Residue replacements in an antibody Fv against a HicA family toxin

The Fv covers a largely helical surface of a type II toxin-antitoxin system HicA family toxin from a Chloroflexota bacterium. Arginines and acidic residues lie there beside a hydrophobic patch formed by helix and loop side chains.

Target sequence, possibly one domain of the protein: MRSLNIQLSAEQVLDECRRRGLVVQRERELAGRTGSRHWHLRIPGRGGTLELSAWQGRVWVKVHPLRDGGWANDFARELSLIR

Starting Fv: VH: EVQLVESGGGLVQPGGSLRLSCAASGFRSSASIAHWVRQAPGKGLEWVASIVIIPLISSYADSVKGRFTISADTSKNTAYLQMNSLRAEDTAVYYCARDGRGPGLFALQYWGQGTLVTVSS VL: DIQMTQSPSSLSASVGDRVTITCRASQSISNYLAWYQQKPGKAPKLLIYSASSLQSGVPSRFSGSRSGTDFTLTISSLQPEDFATYYCQQYSRSTYTRLTFGQGTKVEIK

Predicted structure:
């Protein structure tokens, strides 16, 4: 999976996703990372999932290569450029 | 400074078509969402359509779905509203609007001057 | 769809009056609410974003507040240039939810 660090807080990323019309699904914490927060970001009716994670002050996104609809890579890059 | 300039309004008969344009200047980020908002004479504001570039998503009010198409040409920094099968109730001033700077500031900070569309026999 | 119920639809007031306009959202929209001022023949102008944040260049007599799904625009001392129509607008886009405006409040000179 491609992983990109994000300068925004998780809340800011979630706000941006909601503004753009993405469906945000809260997921269980990451295995081995107690206190982590994890979300799946999707566009209804389309393939592709962008995974958002926050842990210990770090925020990052991942794109699943086999399920990428193209939009997830483009959006991950957009998010990584916001400071 | 950001400027939005609408064009393409005019008088058209019911069943006709018009294409509105919204040229933006001073605005170069794909993070901005373009919107069309209309206002019938003496009435309130009504959201019509929005386009997100990345990811590419278009949204429409139920009253225009299937008749209007929003699009954008990023190389010209211009959004469009293609209006087909026009009805008398589509008569309004059409504004383009864009949200403001960066994350967390999503209100419609920028508005054009409006362009009048009159649908009348 | 999220409905925005704005009240009153109109009011008459004098210069110097305190004016309060309310909007109620039909479901939670967090603080994703804006207030606009519109004068005849002009485009709307953003006053308040994020429920309570004052837009740059807007006089401090304007303020916004939130209590749950109830939102309030207050003008602490009405000025002659404040006679206009005011709109609230939700921009919570949680699943292709439409942007929704309140029906407007016309503030007229008494």
């Amino acid at each position: 999976m491609r992983s990109l660090n994000i300068q925004l807080s998780a809340e800011q990323v979630l706000d941006e996703c909601r503004r753009r019309g993405l469906v945000v699904q809260r997921e269980r914490e990451l295995a081995g990372r107690t206190g982590s927060r994890h979300w799946h970001l999707r566009i209804p009716g389309r393939g592709g999932t962008l995974e958002l994670s926050a842990w210990q002050g770090r925020v990052w996104v991942k794109v699943h290569p086999l399920r990428d609809g193209g939009w997830a890579n483009d959006f991950a890059r957009e998010l990584s450029l916001i400071r | 400074e950001v400027q939005l300039v609408e064009s393409g309004g005019g008088l058209v008969q019911p069943g006709g078509s018009l294409r509105l344009s919204c040229a933006a200047s001073g605005f170069r980020s794909s993070a901005s969402i373009a919107h069309w908002v209309r206002q019938a004479p003496g009435k309130g504001l009504e959201w019509v359509a929005s386009i997100v570039i990345i990811p590419l998503i278009s949204s429409y009010a139920d009253s225009v779905k299937g008749r209007f198409t929003i699009s954008a040409d990023t190389s010209k920094n211009t959004a469009y509203l293609q209006m087909n099968s026009l009805r008398a109730e589509d008569t309004a001033v059409y504004y383009c609007a864009r949200d403001g700077r960066g994350p967390g500031l999503f209100a419609l900070q920028y508005w054009g001057q409006g362009t009048l569309v009159t649908v009348s026999s | 769809d999220i409905q925005m119920t704005q009240s009153p639809s109109s009011l008459s007031a004098s210069v110097g009056d305190r004016v309060t306009i309310t909007c109620r959202a039909s479901q939670s929209i967090s603080n994703y609410l804006a207030w606009y001022q519109q004068k005849p023949g002009k485009a709307p102008k953003l006053l308040i974003y994020s429920a309570s944040s004052l837009q740059s260049g807007v006089p401090s007599r304007f303020s916004g507040s939130r209590s749950g799904t109830d939102f309030t625009l207050t003008i602490s001392s009405l000025q002659p240039e404040d006679f206009a129509t005011y709109y609230c607008q939700q921009y919570s886009r949680s699943t292709y939810t439409r942007l929704t405006f309140g029906q407007g409040t016309k503030v007229e000179i008494k």

All structures and outcomes here are computed predictions, untested by experiment. The prefixes H: and L: mark the binder's heavy and light chains, and target residues have no prefix. Numbering is sequential along each chain and follows no antibody scheme. Each candidate is made from, and compared with, the best design so far, called the baseline.

In the starting complex, CDR-H2 lays H:Ile54, H:Pro55 and H:Ile57 across the patch that includes Leu22, Ile43, Trp71 and Phe75. Arg19 forms a salt bridge with H:Asp99 and lies against H:Ile33 and H:Phe106, while H:Ser30 hydrogen-bonds to Glu78.

(1) H:G100S gives much lower predicted affinity. Neither glycine nor serine at this CDR-H3 position keeps a contact with the target, but the pose shifts. The H:Ala31 backbone bond to Arg19 is lost, along with the contacts of H:Pro55 with Phe75 and L:Tyr96 with Pro44, while L:Arg93 comes against Arg18. The loop may need a backbone shape or tight spacing that glycine allows.

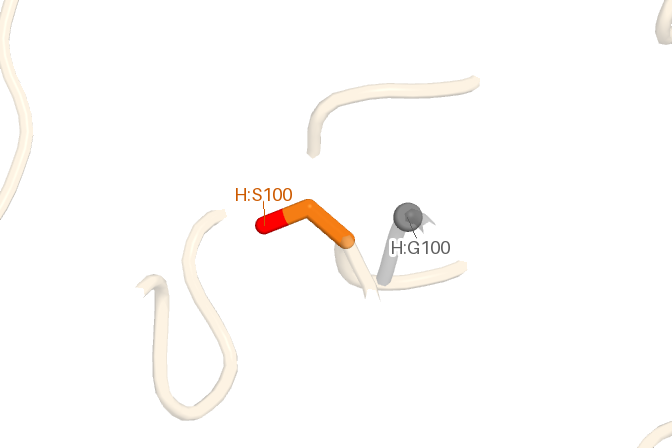
H:G100S, with no target residue near enough to draw; in the close-ups, old side chains are gray, new ones orange and target residues blue. Each close-up shows one of several predicted models, with close polar atoms joined by dashes; the text follows the consensus of the predictions, so the two can differ.

(2) With H:I57Y + L:Y32R, predicted affinity is far lower. In the baseline, H:Ile57 rests against Ile43 and L:Tyr32 of CDR-L1 grazes Asp15. The candidate cannot be placed reliably on the target, so its contacts are unknown. A tyrosine could crowd the hydrophobic patch, but either replacement may be responsible.

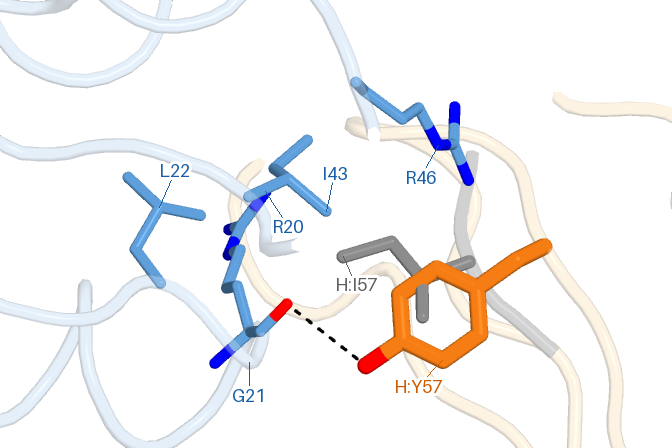
H:I57Y with Arg20, Gly21, Leu22, Ile43 and Arg46.

(3) H:V52Q + L:Y32L lowers predicted affinity. In CDR-H2, H:Gln52 keeps valine's contact with Arg20 and adds a hydrogen bond to its backbone, while L:Leu32 meets Asp15 more fully than tyrosine does. However, H:Ala31 loses its bond to Arg19 and H:Pro55 leaves Phe75. The local gains seem to come at the expense of the fit elsewhere.

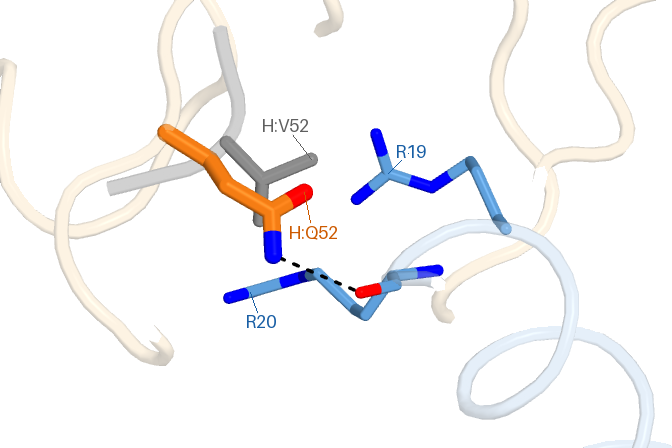
H:V52Q beside Arg19 and Arg20.

(4) For H:D99W, predicted affinity is much lower. The CDR-H3 aspartate that pairs with Arg19 gives way to a large, neutral indole, and no dependable pose results. Both the lost charge and the added bulk are plausible causes.

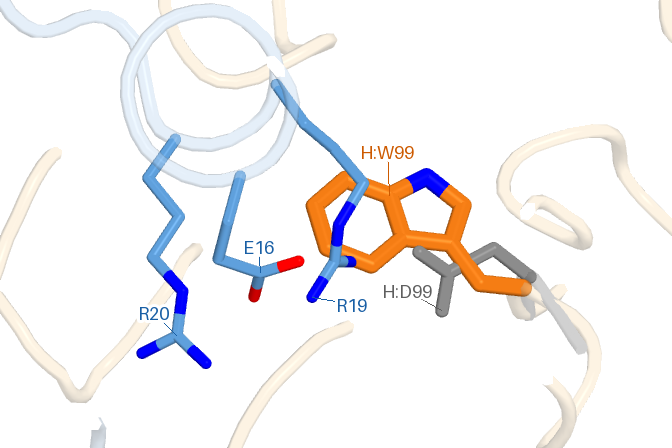
H:D99W laid onto the baseline pose, with Glu16, Arg19 and Arg20.

(5) H:I33D + L:Y96F has far lower predicted affinity. H:Ile33 of CDR-H1 originally lies against Arg19, and L:Tyr96 of CDR-L3 against Pro44; the new complex is too uncertain to read. Aspartate near arginine looks attractive, but burying a carboxylate is costly unless it pairs with good geometry. That explanation is tentative, since both positions change together.

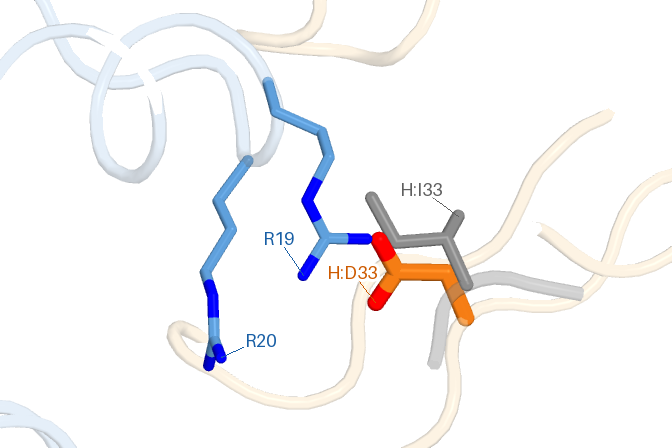
H:I33D laid onto the baseline pose, with Arg19 and Arg20.

(6) H:P103L sharply lowers predicted affinity. The CDR-H3 proline contacts Leu8, whereas the leucine candidate has no well-defined placement. Leucine is also hydrophobic, which suggests that proline's compact ring or its restraint on the backbone matters here.

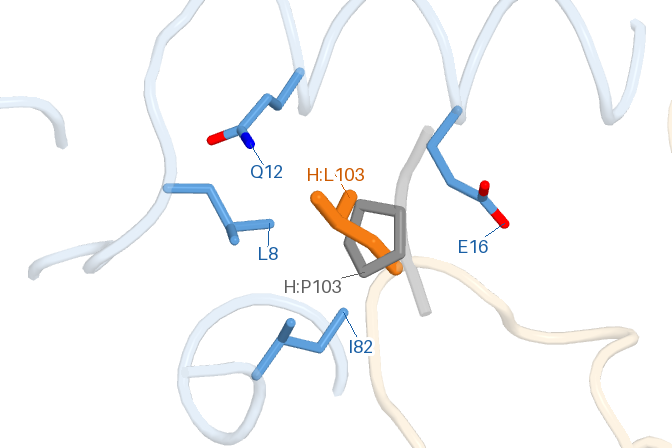
H:P103L with Leu8, Gln12, Glu16 and Ile82.

(7) After H:S30L, predicted affinity is lower. The serine in CDR-H1 hydrogen-bonds to Glu78, but the leucine side chain has no donor and finds no lasting contact. The H:Ala31 bond to Arg19 and the L:Tyr96 contact with Pro44 also disappear. A nonpolar side chain appears ill suited to this acidic neighbor.

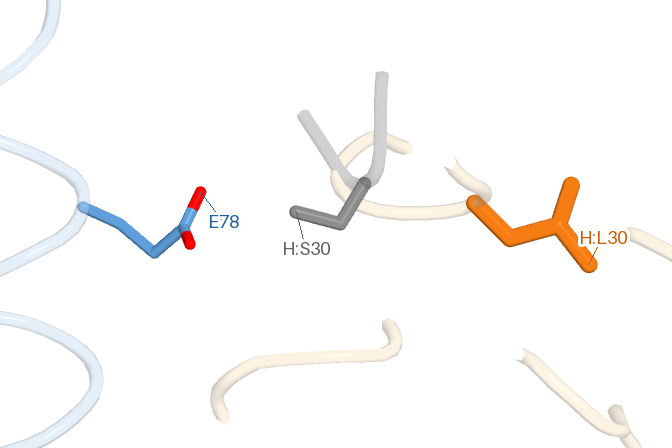
H:S30L beside Glu78.

(8) H:G102R gives higher predicted affinity and becomes the baseline. Neither residue at this CDR-H3 position holds a steady contact with the target in this comparison. The gain in contacts lies in CDR-H1, where H:Arg28 forms a salt bridge with Glu78. The effect may be indirect, through loop shape or overall charge, as local contacts do not explain it.

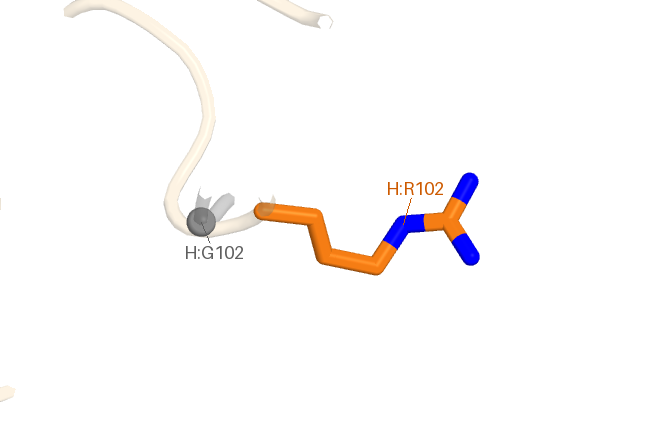
H:G102R, with no target residue near enough to draw.

(9) With H:S30Q, predicted affinity is much lower. Glutamine only brushes Glu78, to which serine hydrogen-bonds. The H:Arg28 salt bridge, the H:Ala31 bond to Arg19 and a contact of H:Ile33 with Arg20 are lost too. Polarity alone seems insufficient, and the longer amide may unsettle CDR-H1.

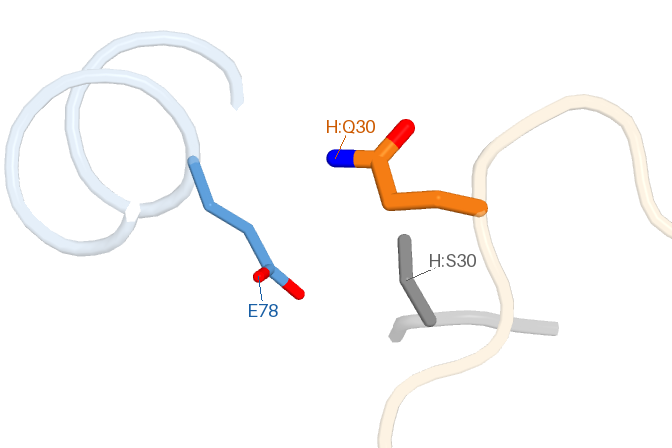
H:S30Q beside Glu78.

(10) L:Y96L leaves predicted affinity about the same and is not kept. Tyrosine's contact with Pro44 gives way to a glancing one between leucine and Gly21. At Arg20, H:Pro55 gains a contact as H:Ile33 loses one, and L:Arg93 approaches the like-charged Arg18. The aromatic ring apparently contributes little overall.

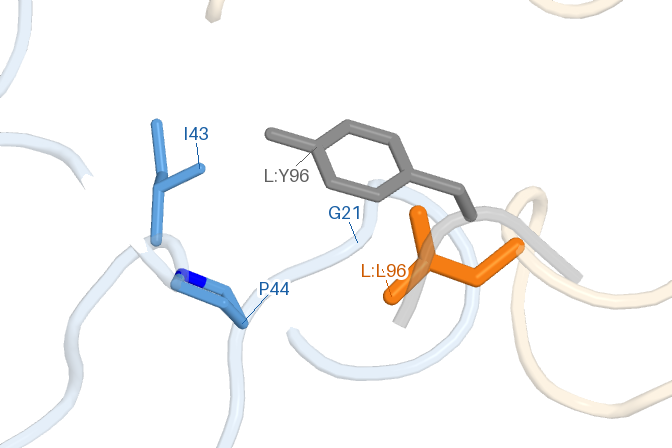
L:Y96L with Gly21, Ile43 and Pro44.

(11) H:S30P results in lower predicted affinity. Proline cannot donate serine's hydrogen bond to Glu78 and makes no stable contact of its own. H:Arg28 and H:Ile54 also disengage from Glu78, H:Ala31 loses its bond to Arg19, and L:Arg93 nears Arg18. The constrained backbone may add to the cost of the missing hydroxyl.

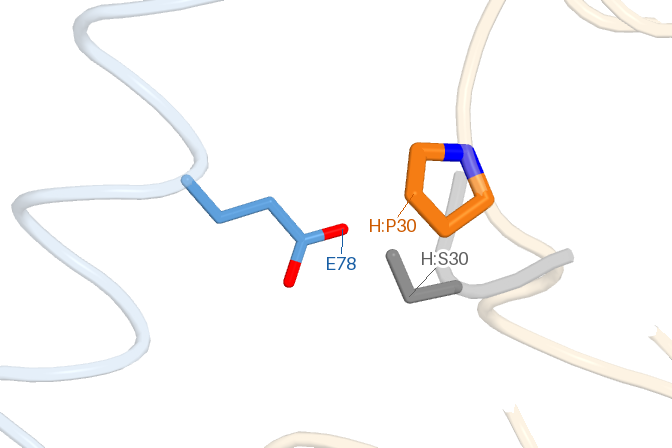
H:S30P beside Glu78.

(12) For H:V52S, predicted affinity is higher, and the replacement joins H:G102R in the baseline. Serine lies against Arg20 just as valine does, so the contacts leave the gain unexplained. A small polar residue may fit beside this arginine more easily than branched valine or the longer glutamine of candidate 3.

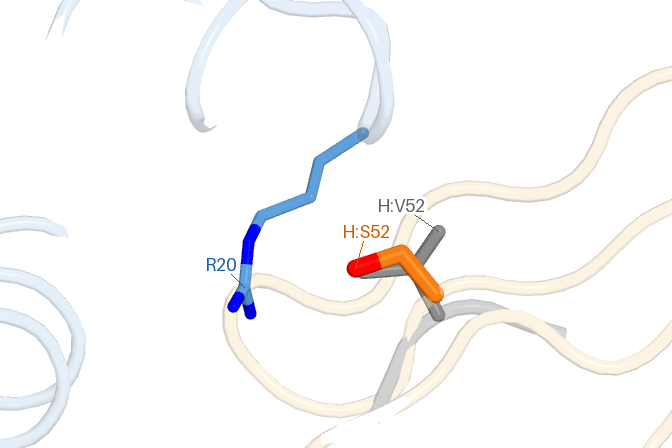
H:V52S beside Arg20.

(13) H:I33P + H:A107G yields higher predicted affinity, and both replacements enter the baseline. H:Ile33 contacts Arg19 and Arg20, whereas H:Pro33 keeps only Arg20. Position H:107 in CDR-H3 has no persistent target contact before or after. The backbones of H:Ser30 and H:Ala31 gain hydrogen bonds to Arg20, and the H:Ser30 bond to Glu78, seen at the start, is regained. Meanwhile H:Asp99 loses its salt bridge with Arg19, and H:Phe106 loses a contact with Glu16. CDR-H1 may be settling more favorably around Arg20, although neither replacement can be credited alone. The salt bridge looks dispensable here, which makes bulk a likelier cause of the result in candidate 4.

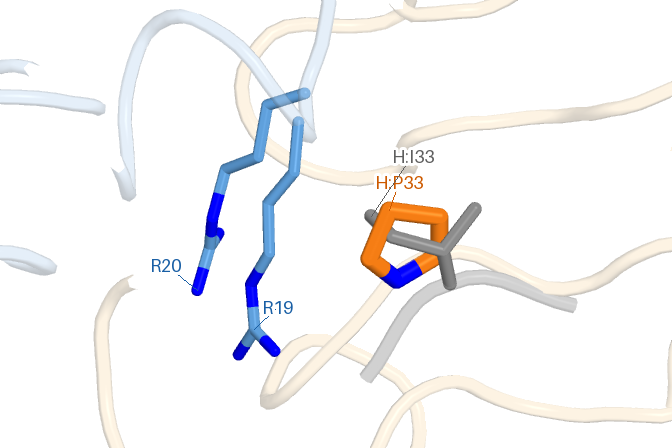
H:I33P with Arg19 and Arg20.

(14) With H:A31S, predicted affinity is essentially unchanged, and the baseline stands. Both residues bond to Arg20 through the backbone, an interaction that has no need of the added hydroxyl.

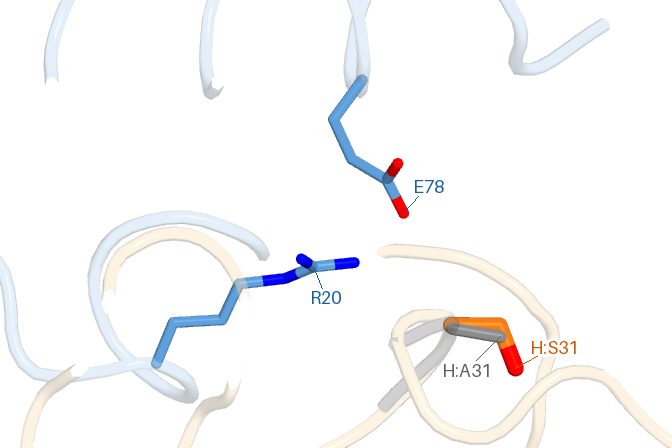
H:A31S with Arg20 and Glu78.

(15) L:Y96G makes little difference to predicted affinity and is not carried forward. In this baseline the tyrosine leans on Arg18, while glycine scarcely reaches Gly21. That the whole side chain can go suggests a peripheral role.

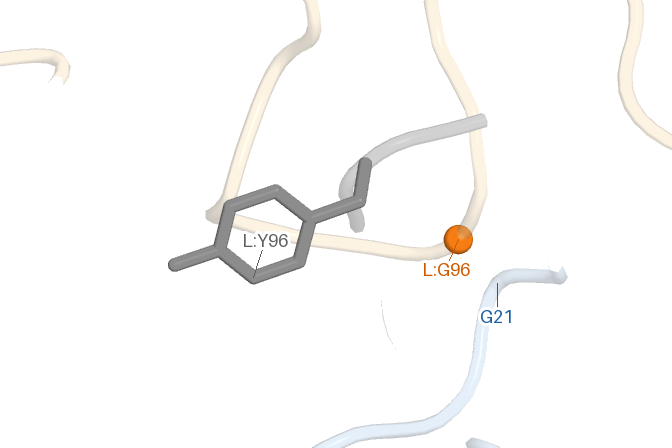
L:Y96G near Gly21, with the baseline binder laid onto the new pose.

(16) H:A31S + L:Y96G gives a predicted affinity similar to that of the baseline, which is retained. The H:Ser31 backbone bonds to Arg19 as well as Arg20, and L:Gly96 again trades the Arg18 contact for a marginal one with Gly21. The replacements are about as neutral together as apart.

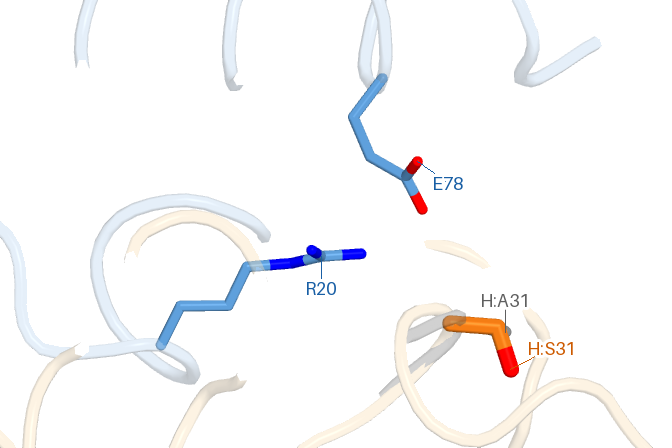
H:A31S in the paired candidate, with Arg20 and Glu78.

(17) After H:S30R + L:Y96D, predicted affinity stays roughly level, and neither replacement is kept. Serine's hydrogen bonds to Arg20 and Glu78 give way to packing and a salt bridge between H:Arg30 and Glu78, while H:Arg28 loses its own bridge there. L:Asp96 does not keep tyrosine's contact with Arg18, L:Tyr91 gains one with Arg19, and L:Tyr32 loses a hydrogen bond to Asp15. One arginine seems to substitute for another at Glu78, though opposing effects of the replacements cannot be excluded.

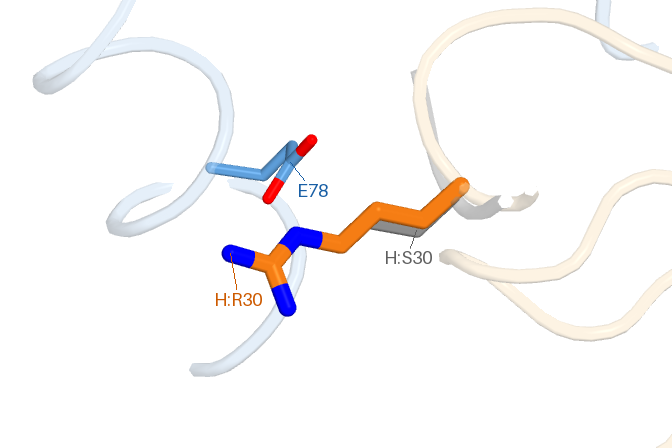
H:S30R beside Glu78.

(18) H:S32G + L:Y96G leaves predicted affinity about where it is, so the baseline stays. H:Ser32 in CDR-H1 skims Arg19 and Arg20, and glycine skims only Arg19. Position L:96 again exchanges Arg18 for a faint contact with Gly21. The links from H:Arg28 and H:Ser30 to Glu78 and from H:Ala31 to Arg20 are lost. New contacts of H:Pro103 with Glu16 and L:Tyr91 with Arg19 may compensate.

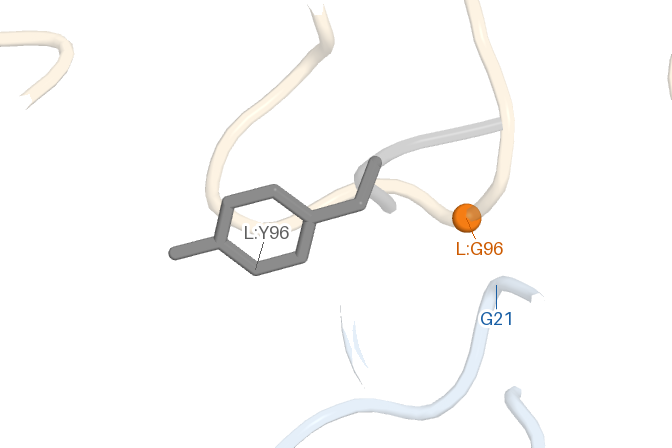
L:Y96G in the paired candidate, near Gly21, with the baseline binder laid onto the new pose.

The best design overall is candidate 13, which carries H:I33P + H:V52S + H:G102R + H:A107G. Its predicted affinity is far higher than that of the starting Fv, and its interface is modelled with confidence.

Final Fv: VH: EVQLVESGGGLVQPGGSLRLSCAASGFRSSASPAHWVRQAPGKGLEWVASISIIPLISSYADSVKGRFTISADTSKNTAYLQMNSLRAEDTAVYYCARDGRRPGLFGLQYWGQGTLVTVSS VL: DIQMTQSPSSLSASVGDRVTITCRASQSISNYLAWYQQKPGKAPKLLIYSASSLQSGVPSRFSGSRSGTDFTLTISSLQPEDFATYYCQQYSRSTYTRLTFGQGTKVEIK

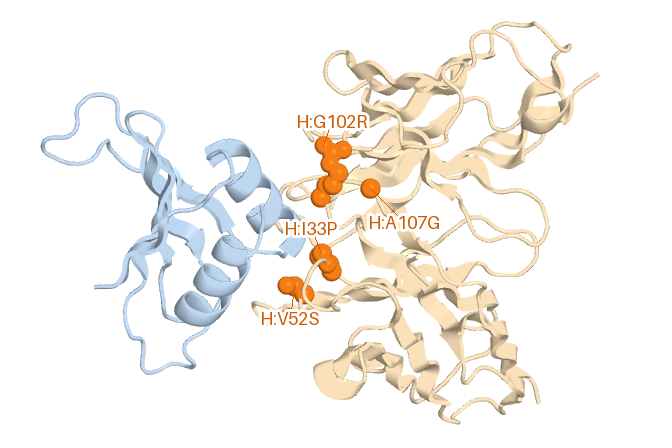
The whole final complex, with the target pale blue, the binder pale orange and the side chains that differ from the start as orange spheres.

The predictions favor a binder that surrounds Arg19 and Arg20 with heavy-chain backbone and covers the adjoining patch with nonpolar side chains. In the final complex, the backbones of H:Gly100, H:Arg102 and H:Leu105 bond to Arg19, and those of H:Ser30, H:Ala31 and H:Ile54 bond to Arg20. H:Ile54, H:Pro55 and H:Ile57 together cover Leu22, Ile43, Trp71 and Phe75. H:Pro103 meets Leu8 and Ile82, and H:Phe106 lies against Asp15 and Arg19.

The favored side chains include glycine at H:100, arginine at H:102, proline at H:103 and a small polar serine at H:52, with H:Pro33 and H:Gly107 supported only as a pair. Glu78 is served by H:Arg28 and H:Ser30, and arginine at H:30 is tolerated in the pairing tested. Position H:31 accepts alanine or serine, and L:96 is permissive. The predictions disfavor leucine, glutamine or proline at H:30, tryptophan at H:99, serine at H:100 and leucine at H:103. They also disfavor H:I57Y + L:Y32R, H:V52Q + L:Y32L and H:I33D + L:Y96F, each judged only as a pair.